Side-chain swaps in a nanobody against a Thalassospira RNA 2',3'-cyclic phosphodiesterase

A phenylalanine on a β-strand, its ring open to a partner, marked the site studied on the RNA 2',3'-cyclic phosphodiesterase of Thalassospira. All structures were computer models, and effects on binding were predicted by scoring them, not measured.

Target sequence: MRLFVGVEIPHDIAVELYPLGRAIKGLDAQTPENMHITLKFIGNVDPGLAGEIDQALSQVAFEPFDLQVSGLDMFASSRKVRIFWAGVKDQPALRLLANRVENALVALDECPDMDMRKFTPHITLGRNRDAARASIEQAIVDHGDVSSRVFTVDRFCLYESHSTVDGPEFRVIAAYDGKDGPIQEPDLTGAFVTEDFQ

Starting nanobody, numbered sequentially: EVQLLESGGGEVQPGGSLRLSCAASGFTLSGNFMSWYRQAPGKQREWVSEIRPSGRTTYAESVKGRFTISRDNAKNTLYLQMSSLRAEDTAVYYCAKQIPVGQYQEVDHWGQGTLVTVKP

Predicted structure:
Amino acid sequence: MRLFVGVEIPHDIAVELYPLGRAIKGLDAQTPENMHITLKFIGNVDPGLAGEIDQALSQVAFEPFDLQVSGLDMFASSRKVRIFWAGVKDQPALRLLANRVENALVALDECPDMDMRKFTPHITLGRNRDAARASIEQAIVDHGDVSSRVFTVDRFCLYESHSTVDGPEFRVIAAYDGKDGPIQEPDLTGAFVTEDFQ
Amino acid sequence: EVQLLESGGGEVQPGGSLRLSCAASGFTLSGNFMSWYRQAPGKQREWVSEIRPSGRTTYAESVKGRFTISRDNAKNTLYLQMSSLRAEDTAVYYCAKQIPVGQYQEVDHWGQGTLVTVKP
């Protein structure tokens, strides 16, 4: 099972963001169904470790908080743009949730340089295949004041990633409201779930 | 080789101004998150400001409204304009190149620093 922890993006907001990635030739646009904010990437695990991860995440506490999509930017390496993404307005509660998820998964060892890191939550709108840097920069100039309605984050999710002929597909296999246990029974078999297990 | 060379530090009176420069080589400055950090004697290094590839800027609360980060992409140079300086701004100021690591930006290269002293 290939797993990560994330926050869902409301479908109406994801649909509003989708054209931004689609408008850039040479960019592999993220579909609305795949849009999310990653809190922690986990990677390939067996069903036993997936069960331990579910138990650890069930104990993460947080209070519901508001988010708002705001702005566009990119990640680049050297001279290559790699990812085109939408940001969120500063929300300390999201940083706190990300820290609590990370601590729950990496045991009790503290990272000595955690205060030196700058939290940069983002929603991937597309991955660069062969788009020119100038095209991505122009999209940021033209649409960089994008914003969404305010929405409430009242749960976080365990996602499973599958490769398909049309690219990666992300499925919610468990969800957690910060209280006690998952909101729904997790699917830890590694099968792709077409039903709502959110 | 990535190099970051700060300059423009010195002594100033309280309420004074300085402009720090950071000449970058071995990479394209505008393709990266770039930041200023500072370290007072006996204290941990702290974040001051950042500029993103988009040109968007952010500031630590302690310097907001007094400091301005900027860059000149043609000169591959980062700047920090400091105004209304106070004794607590006395520190060695470092230019920093950042890379994404998960949901965070981390420094992968530091400059050697330039000293700013604000007389009490």

That phenylalanine, target F75, lay against binder F33 and P100. CDR3 followed a second target segment, M116 to T120, where binder Q103 and Q105 made main-chain hydrogen bonds. CDR1 reached the target's helical R133, and CDR2 met its D73. Each step was compared with the best design so far, the baseline.

The first step, P100L in CDR3, scored far above the starting design. Proline had touched only target F75, whereas leucine also reached T120 and H122, and binder E50 gained a salt bridge to target K118. Wider packing or release from proline's backbone constraint may have helped. This variant became the baseline.

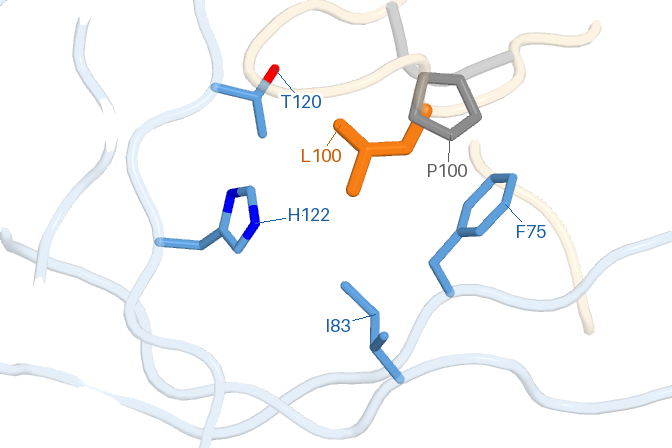
P100L beside target F75, I83, T120 and H122, with the old side chain gray, the new one orange and target residues blue. The close-ups each come from a single predicted structure, whose polar contacts are dashed; the description keeps to bonds found in a majority of the models.

N32Y/L100P was predicted to be strongly deleterious and could not be placed reliably on the target. Binder N32 in CDR1 had held no steady contact. Restoring proline undid the previous gain and could explain the decline alone, leaving the tyrosine's effect unknown.

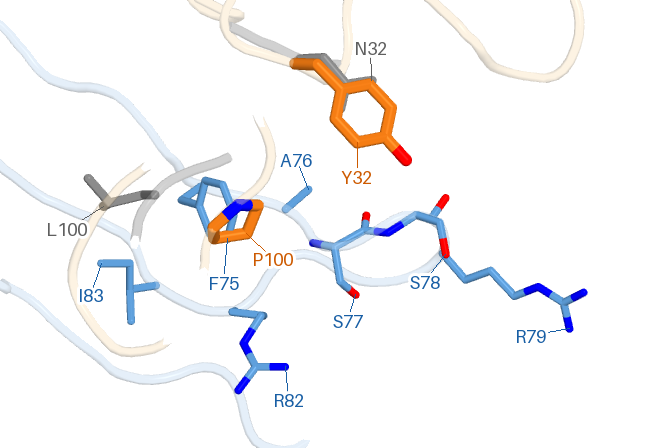
N32Y/L100P laid onto the earlier pose, near target F75, A76, S77 and S78.

S54R in CDR2 was expected to reduce affinity sharply. The serine had hydrogen-bonded to target D73, and with arginine no dependable pose emerged. Although its charge complements aspartate, arginine was probably too large for this close approach.

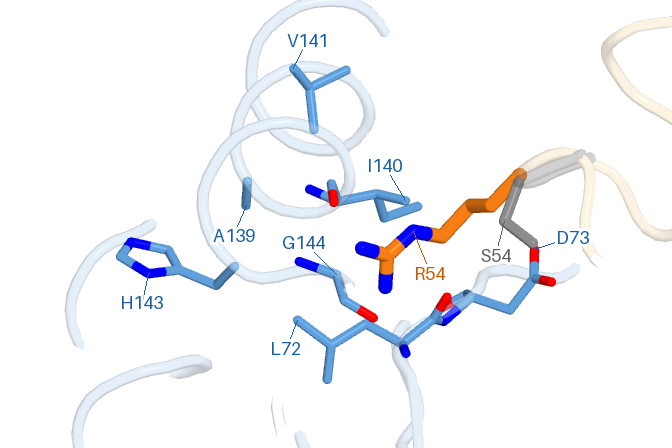
S54R laid onto the earlier pose, near target L72, D73 and I140.

F33W/Y104M made a far poorer predicted binder, with no settled orientation. Binder F33 in CDR1 had rested against target F75 and W85, and binder Y104 in CDR3 against target R117, K118 and F119. Enlarging one ring or removing the other could have spoiled the fit.

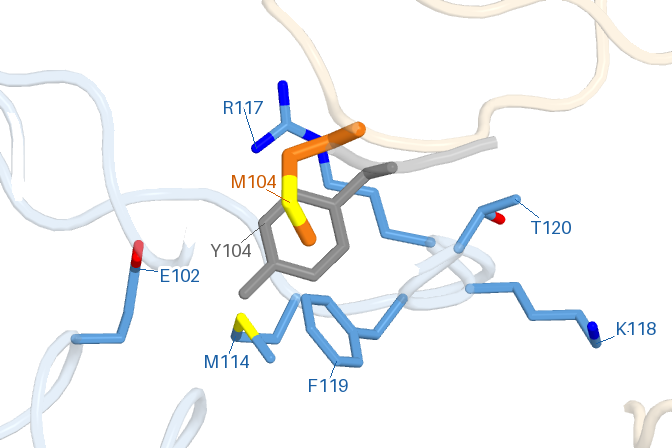
Y104M laid onto the earlier pose, near target R117, K118 and F119.

F33I/Q105Y scored far below the baseline and left the pose uncertain. Isoleucine removed the ring facing target F75 and W85, while tyrosine added bulk where binder Q105 had hydrogen-bonded to target K118 and T120. Either swap might have been responsible.

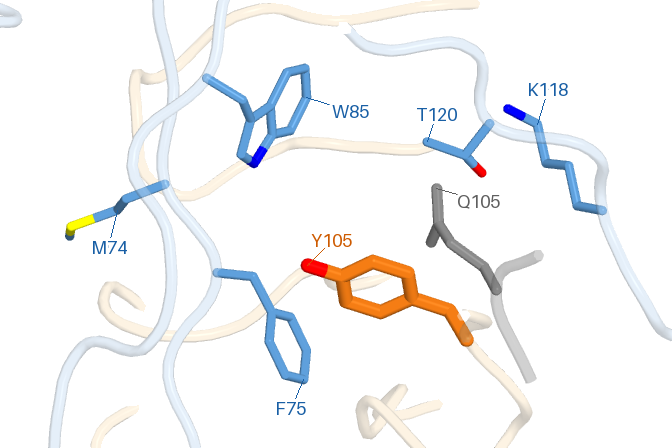
Q105Y laid onto the earlier pose, near target F75, K118 and T120.

The CDR2 pair R52I/R56W was predicted to diminish binding greatly. Isoleucine kept contact with target D73 but lost W85, and tryptophan offered nothing steady in place of the arginine's hydrogen bond to the target G144 backbone. These losses apparently outweighed removing the like-charge approach between binder R52 and target K118.

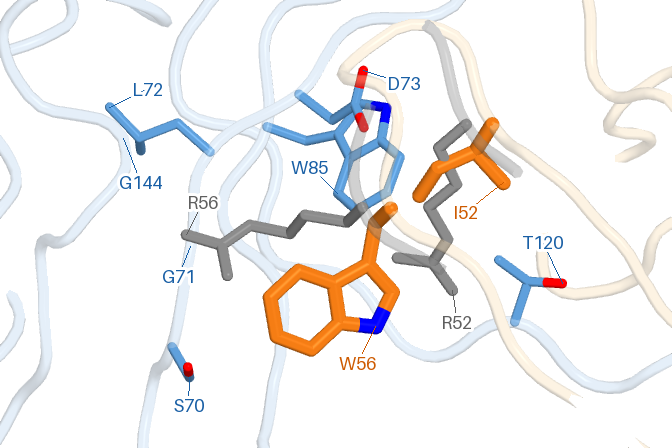
R52I/R56W with target D73, W85 and G144.

L100N/Y104L was a much poorer predicted binder and yielded no trustworthy complex. Asparagine put a polar amide where leucine had met target F75, and position 104 lost its flat ring against target R117 to F119. Both were plausible costs, which this step could not separate.

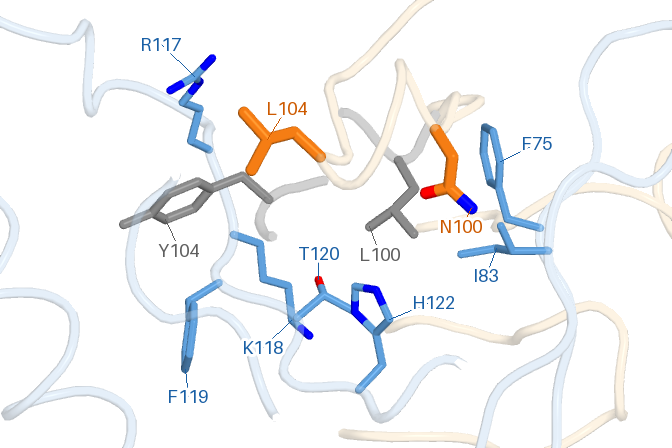
L100N/Y104L laid onto the earlier pose, near target F75, R117, F119 and H122.

Y104Q alone was predicted to be highly deleterious, and no binding mode could be assigned. This isolated the importance of the tyrosine. A flexible amide presumably could not replace an aromatic face lying along target F119 and the long side chains of R117 and K118.

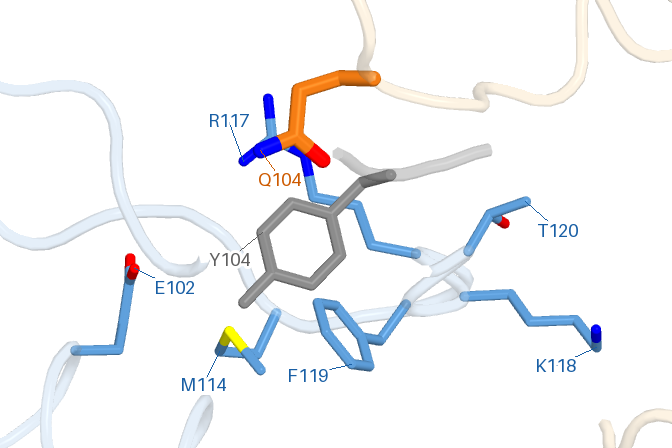
Y104Q laid onto the earlier pose, near target R117, K118 and F119.

G31S/Q105T was expected to enhance affinity, and both swaps were carried forward. In CDR1, glycine had only grazed target A76 and R133, whereas serine hydrogen-bonded to R133 and E137. In CDR3, threonine preserved the glutamine's bonds to target K118 and T120 and added contact with F75. Its β-branched shape may also have suited the extended backbone, although neither swap was tested alone.

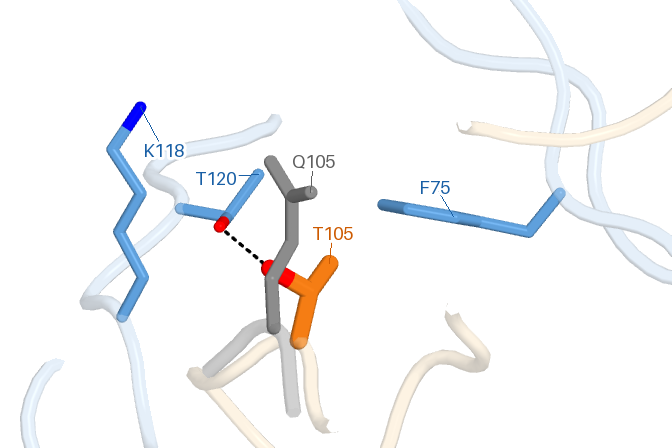
Q105T with target F75, K118 and T120.

T28W/Y104S scored far below this new baseline and had no reliable placement. Binder T28 in CDR1 had hydrogen-bonded to target R133, a role tryptophan was unlikely to fill. Given the result for Y104Q, however, losing the ring at 104 may have been enough.

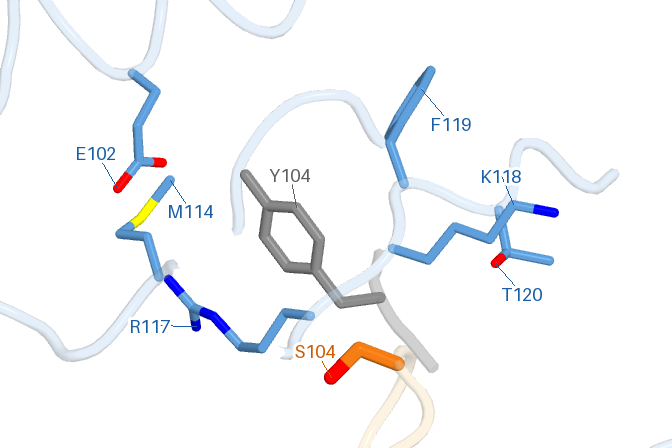
Y104S laid onto the earlier pose, near target R117, K118 and F119.

S54A/L100A was predicted to boost binding and became the baseline. Binder A54 gave up the side-chain hydrogen bond to target D73 but retained the backbone bond and packing. Binder A100 still met target F75 but no longer H122, and binder S31 lost its bond to target R133. The contacts did not explain the gain, though they suggested that neither the hydroxyl at 54 nor leucine's reach was essential.

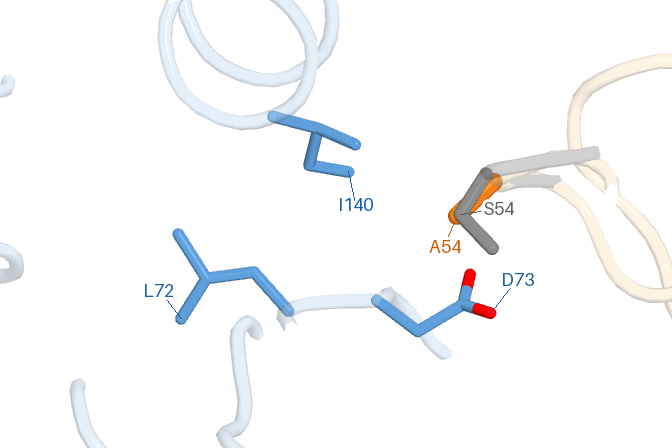
S54A with target L72, D73 and I140.

Y104W was predicted to be neutral, so tyrosine stayed. Tryptophan covered the same target residues, R117, K118 and F119, while binder Q103 lost a bond to the target F41 backbone. Position 104 thus appeared to need an aromatic surface more than the tyrosine hydroxyl.

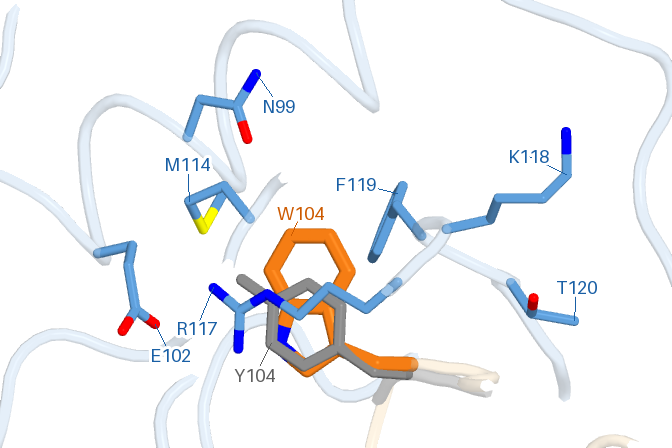
Y104W with target R117, K118 and F119.

A100F/E106D, both in CDR3, scored below the baseline. Phenylalanine extended beyond target F75 to I83 and H122, but the shorter aspartate lost the salt bridge to target R117, and binder Q103 lost its bond to the target L39 backbone. The missing charge pair or a loop displaced by the ring could have offset the extra packing.

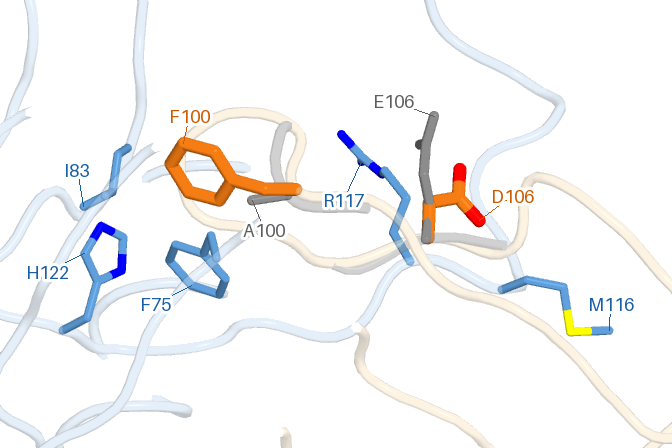
A100F/E106D with target F75, I83, R117 and H122.

N32Y/A100Y was expected to reduce affinity. Where asparagine had only brushed the target, binder Y32 lay against target A76 and hydrogen-bonded to the S77 and S78 backbone, while binder Y100 added contact with target I83. Yet binder F27 left target S78, and binder Q103 again lost its bond to target L39. The new contacts seemingly came at the expense of existing ones.

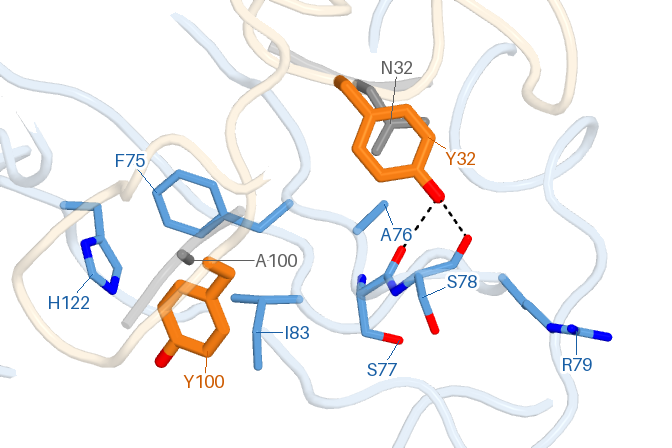
N32Y/A100Y with target F75, A76, S77, S78 and I83.

S31E was predicted to diminish binding severely. The serine had by then touched the target only lightly, and glutamate formed a salt bridge with target R133. However, binder F27, P53 and Q103 each lost a contact, and binder R52 came near the like charge of target K118. Glutamate's size, or repulsion from nearby target E137, may have shifted the interface.

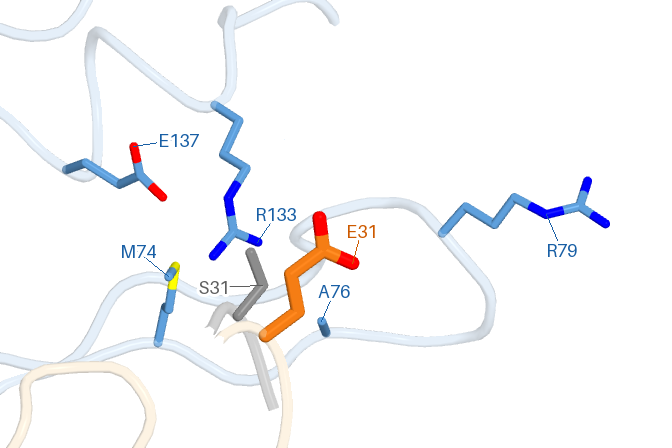
S31E with target A76, R133 and E137.

With E50Y in CDR2, the design scored far below the baseline and its pose became indeterminate. The glutamate had made only marginal contact with target K118, so direct packing explained little. Its charge may have balanced that lysine, or the ring may not have fitted.

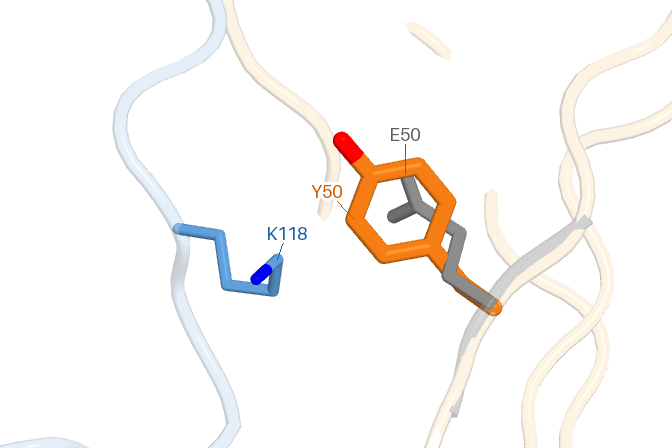
E50Y laid onto the earlier pose, near target K118.

P53R/Q103E gave a far poorer predicted binder with no credible pose. Binder P53 had sat against target D73 and M74, while binder Q103 had nestled among target T38, L39, K40 and F119, bonding to the L39 and F41 backbone. Glutamate's side chain cannot donate hydrogen bonds as glutamine's does, and arginine may have crowded CDR2, but their shares remained unresolved.

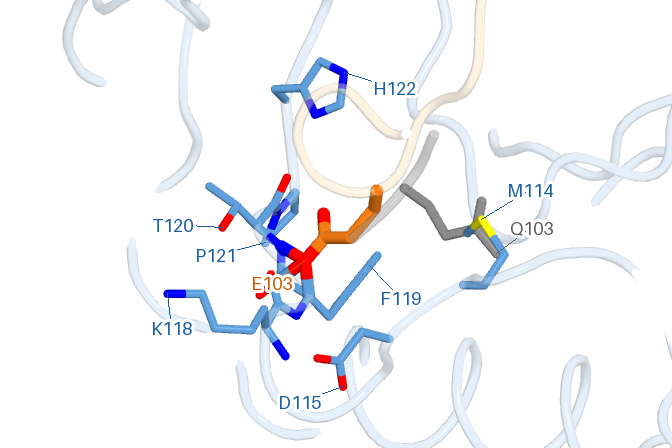
Q103E with target K118, F119, T120 and H122.

A54S/A100Y was predicted to be markedly deleterious. Serine regained its hydrogen bond to target D73, and tyrosine reached target I83 and H122 as well as F75, but binder Q103 lost its bond to target F41. Every variant with an aromatic residue at 100 had lost one of that glutamine's bonds, which suggested that bulk there disturbed CDR3, although no such swap was tested alone.

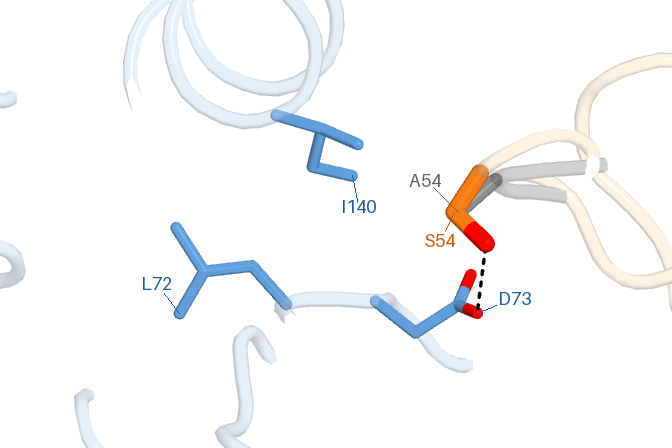
A54S with target L72, D73 and I140.

The best design overall carried G31S/S54A/P100A/Q105T relative to the start, scored far above it and had a confidently modelled interface.

Final sequence: EVQLLESGGGEVQPGGSLRLSCAASGFTLSSNFMSWYRQAPGKQREWVSEIRPAGRTTYAESVKGRFTISRDNAKNTLYLQMSSLRAEDTAVYYCAKQIAVGQYTEVDHWGQGTLVTVKP

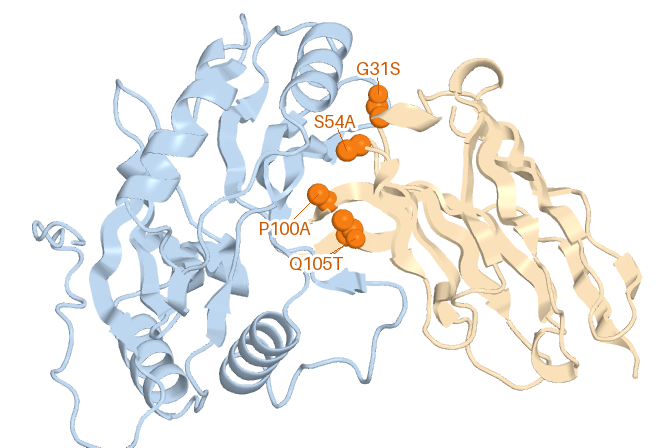
The final complex, with the target pale blue, the binder pale orange and side chains that differ from the start as orange spheres.

Taken together, the predictions favored a binder whose CDR3 paired backbone to backbone with target K118 and T120. That loop did best with glutamine at 103 reaching the target L39 and F41 backbone, tyrosine or tryptophan at 104, compact threonine at 105, and glutamate at 106, long enough to pair with target R117. Binder F33 and a small nonpolar residue at 100 covered target F75, while framework Y37 and W110 held target M116. Small side chains were preferred at binder positions 31 and 54, along with retention of E50 and the CDR2 arginines.

The predictions disfavored a non-aromatic residue at binder position 104, proline and probably aromatic rings at 100, and long charged side chains at 31 or 54, even with an opposite charge nearby. On this target, added contacts often accompanied a poorer prediction when those of binder Q103 were disturbed.